A lone aspartate stands out among the aromatic, aliphatic and basic side chains at this binding site, which lies mostly on the β-strands of a YcxB-like domain-containing protein from Jeotgalibacillus.

The target sequence is: MKPIATHSYIIITRQISWEEQHIIESKHEIVLYENRIADQSQLFYLNEVLDVSFKSINKGYGFLYVHTVKGLFPYKVKEDPKAFIEKYKELRSY

The starting design, an 88-residue helical minibinder, is: MSLLEEAAAVIAKAGGPADAEGLLRRLYRAARRLYRRLGSPSAVIEEIRTGRYRSYYEEFMSLFKDEEEAYHAFNYVIYLIVRYLREQ

All structures and outcomes here come from computation, not from experiment. Each step makes one mutation in the incumbent, the best design so far. At the start, binder helix 3 meets that aspartate, target Asp51, while helix 5 lies across target Phe63, Tyr65, His67 and Leu72.

## Step 1: Tyr76Trp

Binding with Tyr76Trp is predicted to hold. On helix 5, the tyrosine rests against target Leu72, and the larger indole keeps that contact while reaching target Gly71. The extra reach brings no clear gain, so tyrosine stays.

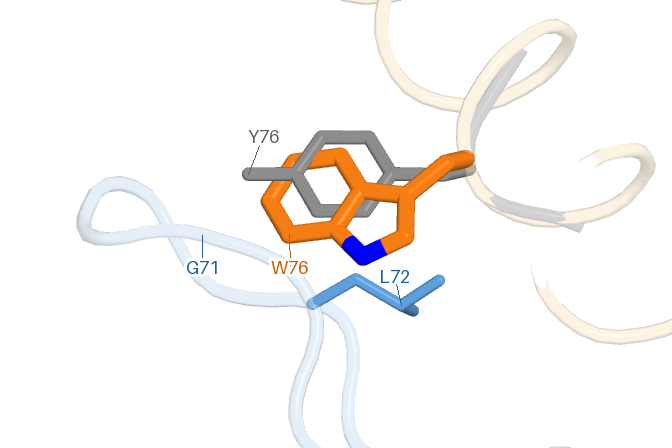
Tyr76Trp, with the old side chain in gray, the new one in orange, and target Gly71 and Leu72 in blue. Each close-up shows one of several predicted models, with close polar atoms joined by dashes; some don't hold up in repeat predictions, and the text doesn't count them.

## Step 2: Tyr76Ala

Versus the incumbent, Tyr76Ala is expected to bind far worse. No reliable pose emerges, so there are no new contacts to read. A methyl group is probably too small to cover target Leu72 as the ring does.

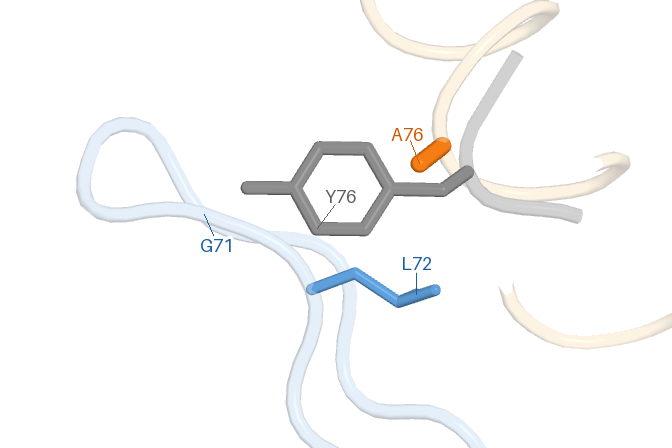
Tyr76Ala beside target Gly71 and Leu72.

## Step 3: Tyr79Arg

In this binder, Tyr79Arg sharply reduces predicted binding. The helix 5 tyrosine lies against target His67, Gly71 and Leu72 and hydrogen-bonds to the target backbone at Thr68 and Gly71. The variant cannot be placed with confidence, but a long, charged side chain plausibly suits this partly nonpolar patch poorly.

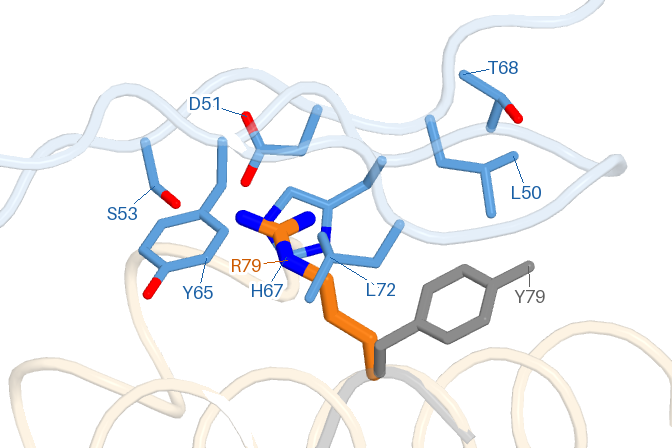
Tyr79Arg laid onto the earlier design's pose, near target His67, Thr68 and Leu72.

## Step 4: Ser40Arg

Modelled binding with Ser40Arg improves greatly. The serine, in the loop before helix 3, only grazes target Asp51. Arginine lies against that aspartate and forms a salt bridge, the likely source of the gain. Binder Arg83 also picks up contact with target Val69, including a hydrogen bond to its backbone. Ser40Arg is carried forward.

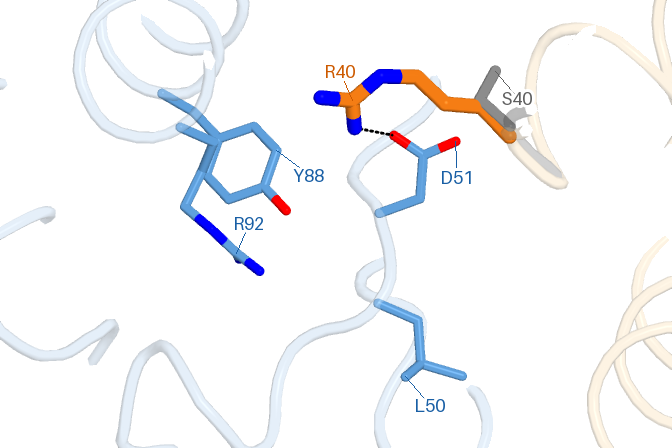
Ser40Arg with target Leu50, Asp51, Tyr88 and Arg92.

## Step 5: Tyr79Thr

Against the new incumbent, Tyr79Thr is predicted to bind better. Threonine gives up the tyrosine's hydrogen bonds to the target backbone, but still touches target His67 and now hydrogen-bonds to it. Binder Pro41, Asn75 and Tyr76 gain contact with target Leu50, Leu72 and Gly71, respectively, while binder Ser42 and Arg49 lose their packing against target Ser53 and Lys55. The compact side chain may let its neighbors settle closer. Tyr79Thr joins Ser40Arg in the incumbent.

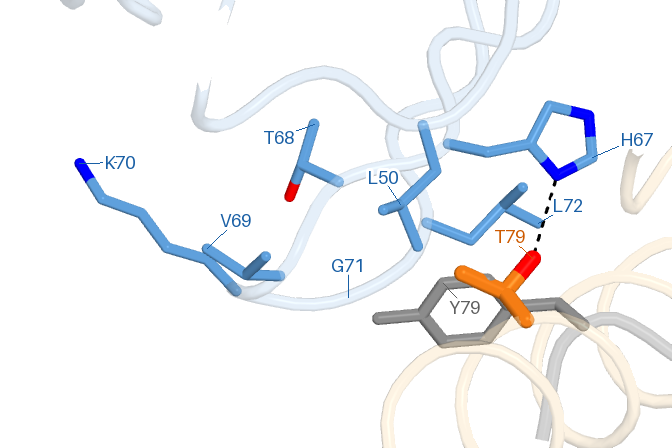
Tyr79Thr with target Leu50 and the stretch from His67 to Leu72.

## Step 6: Tyr71Met

In this binder, Tyr71Met does not appreciably alter computed binding. The helix 5 tyrosine leans on target Lys55 and Tyr65, whereas methionine reaches target Ile57 and Phe63. One set of packing partners seems to make up for the other, and the incumbent stands.

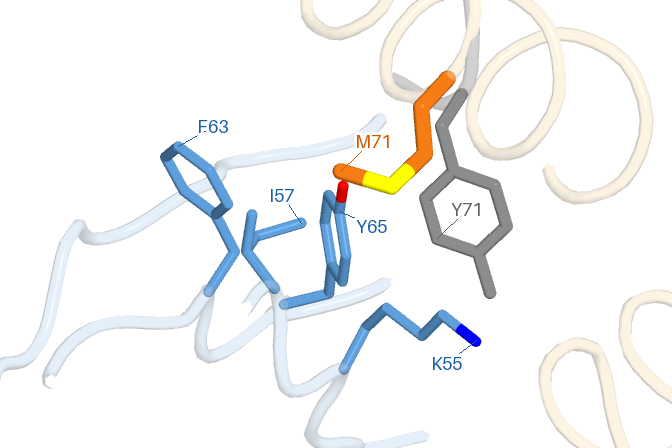
Tyr71Met among target Lys55, Ile57, Phe63 and Tyr65.

## Step 7: Gly15Ala

Binding with Gly15Ala is predicted to worsen greatly. Neither residue at this loop position makes lasting contact with the target. Even so, binder Tyr76 and Thr79 lose their packing against target Gly71 and His67, while binder Glu68 gains some against target Tyr61. Direct contacts do not explain the result; the loop may need backbone angles that glycine adopts more easily.

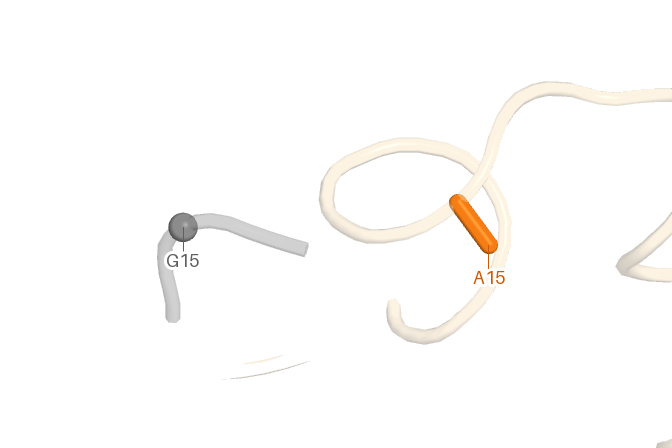
Gly15Ala, with the old binder laid onto the new pose and no target residue near enough to draw.

## Step 8: Ala43Met

Versus the incumbent, Ala43Met binds far worse in the model. Both side chains on helix 3 merely brush target Asp51, and binder Tyr76 and Thr79 lose the same packing as in step 7. The local contacts give no explanation, though added bulk might disturb how the helices sit.

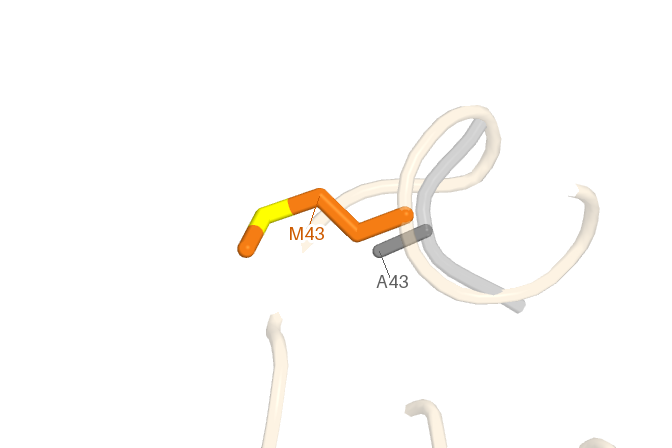
Ala43Met, with no target residue close enough to show.

## Step 9: Thr79Ser

In this binder, Thr79Ser strongly reduces expected binding. Serine keeps a hydroxyl but loses the hydrogen bond to target His67, and only skims that residue and target Leu72. Binder Asn75 and Tyr76 also let go of target Leu72 and Gly71, respectively. Threonine's methyl group probably both fills space and orients the hydroxyl.

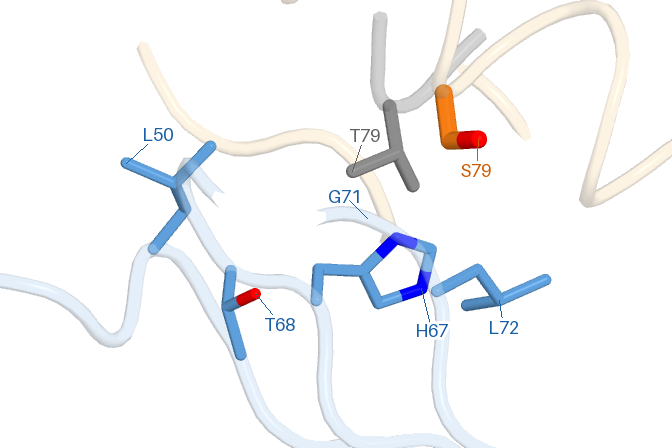
Thr79Ser near target Leu50, His67, Thr68, Gly71 and Leu72.

## Step 10: Tyr71Asn

Predicted binding with Tyr71Asn worsens. Asparagine scarcely reaches target Lys55 and Tyr65, which the tyrosine lies against. Since methionine is tolerated, this position appears to need length and nonpolar surface more than a ring.

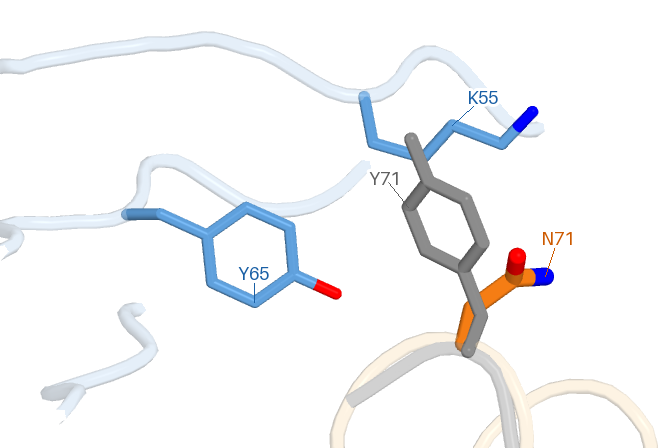
Tyr71Asn facing target Lys55 and Tyr65.

## Step 11: Asn75Phe

Compared with the incumbent, Asn75Phe is computed to bind about equally well. On helix 5, phenylalanine keeps the asparagine's contacts with target Tyr65 and Leu72 and adds target Lys55. Meanwhile, binder Tyr71 trades target Tyr65 for Ile57, so the ring may mostly redistribute packing. Asparagine stays.

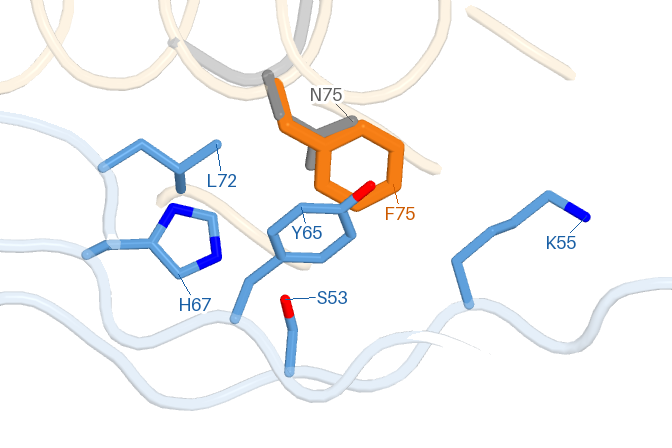
Asn75Phe among target Ser53, Lys55, Tyr65, His67 and Leu72.

## Step 12: Tyr76Phe

In this binder, Tyr76Phe leaves predicted binding about the same. Both rings cover target Gly71 and Leu72, which suggests that the hydroxyl contributes little. The incumbent keeps its tyrosine.

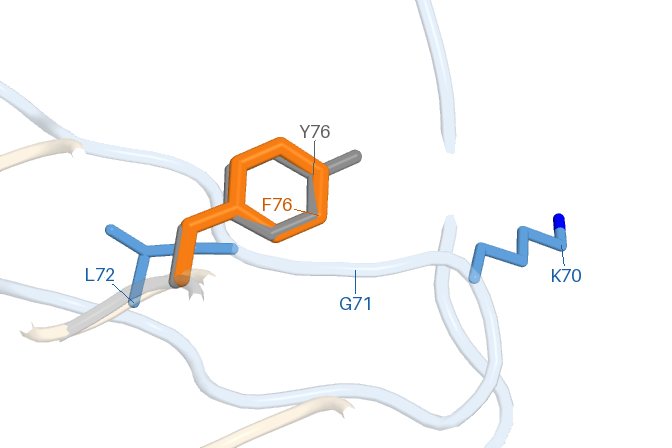
Tyr76Phe beside target Lys70, Gly71 and Leu72.

## Step 13: Tyr76Met

Binding with Tyr76Met is expected to worsen. Methionine still touches target Leu72 but misses target Gly71. Contacts also rearrange around target Asp51, where binder Arg40 and Pro41 lose packing and binder Ser42 gains it. A flat ring apparently seats the binder better than a flexible chain does.

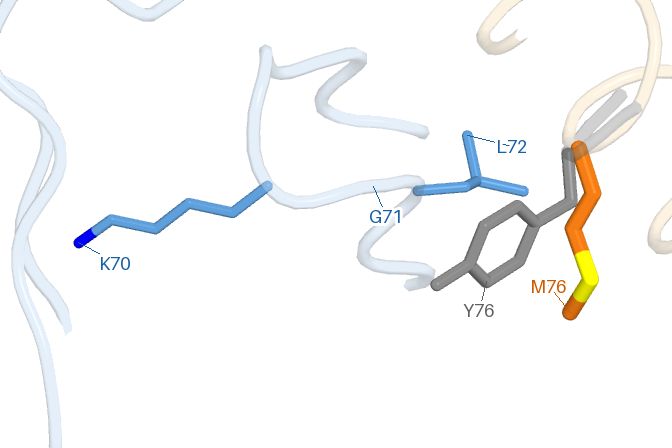
Tyr76Met beside target Lys70, Gly71 and Leu72.

## Step 14: Ala43Leu

Versus the incumbent, Ala43Leu is predicted to bind far worse. Like alanine, leucine hardly meets target Asp51, and binder Tyr76 and Thr79 again lose their packing against target Gly71 and His67. The resemblance to Ala43Met suggests a size limit, although the contacts do not reveal its cause.

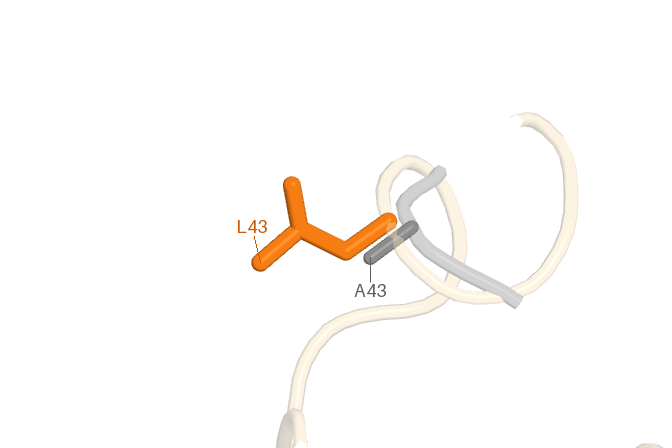
Ala43Leu, with no target residue near enough to draw.

## Step 15: Glu68Lys

In this binder, Glu68Lys greatly reduces modelled binding. The helix 5 glutamate hydrogen-bonds to target Tyr61 and rests on target Phe63. Lysine keeps the packing, but loses the hydrogen bond and brings a positive charge near target Lys76. Both changes probably hurt.

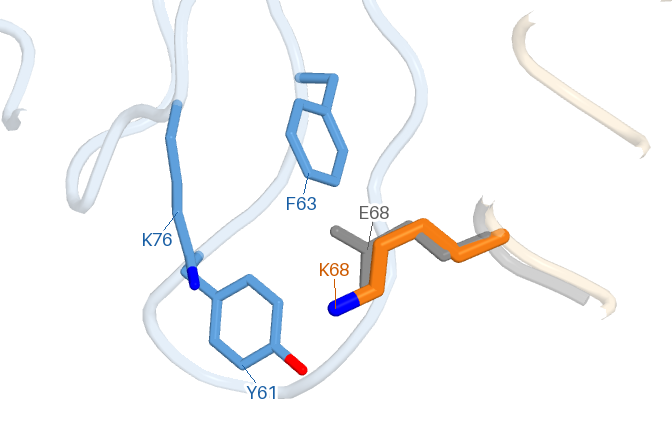
Glu68Lys with target Tyr61, Phe63 and Lys76.

## Step 16: Glu68Met

Computed binding with Glu68Met worsens greatly. Methionine touches target Ile57 and Phe63 but makes no hydrogen bond to target Tyr61. The pose shifts, with binder Glu67 gaining a salt bridge to target Lys55 and binder Arg40 and Pro41 losing their packing against target Asp51. Because a neutral replacement also fares badly, the carboxylate itself seems to matter.

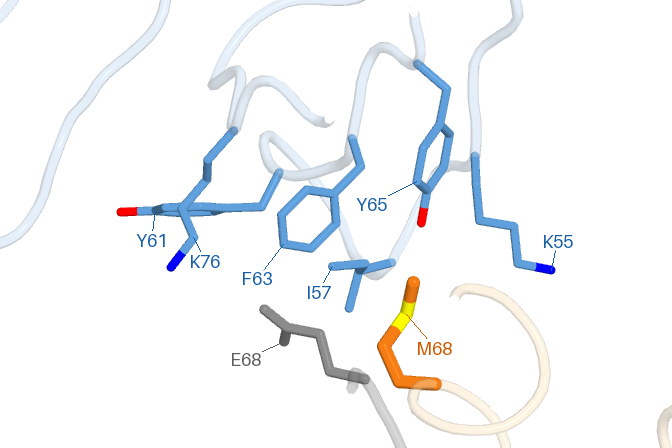
Glu68Met near target Lys55, Ile57, Tyr61 and Phe63.

## The final design

The best design overall carries Ser40Arg and Tyr79Thr. Its interface is modelled with confidence, and it is predicted to bind far better than the start.

Its sequence is: MSLLEEAAAVIAKAGGPADAEGLLRRLYRAARRLYRRLGRPSAVIEEIRTGRYRSYYEEFMSLFKDEEEAYHAFNYVITLIVRYLREQ

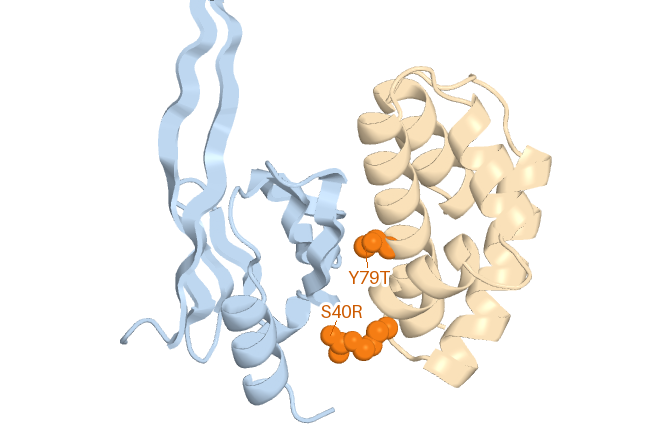
The final complex, with the target in pale blue, the binder in pale orange, and the Ser40Arg and Tyr79Thr side chains as orange spheres.

## What this target wants

The predictions favor three polar anchors on the binder: arginine at 40 pairing with target Asp51, glutamate at 68 hydrogen-bonding to target Tyr61, and threonine at 79 fitting against target His67. Binder Ser42 and His72 add hydrogen bonds to target Asp51 and Tyr65, though no mutation tests their importance.

Between the anchors, the models favor nonpolar cover. Binder position 76 does best with an aromatic ring over target Gly71 and Leu72, position 71 with a sizeable side chain such as tyrosine or methionine, and position 75 accepts either asparagine or phenylalanine.

The binder changes to avoid, by these predictions, are alanine or methionine at 76, arginine or serine at 79, asparagine at 71, and lysine or methionine at 68. The models also favor leaving binder Gly15 and Ala43 as small as they are, even though they make little or no contact with the target.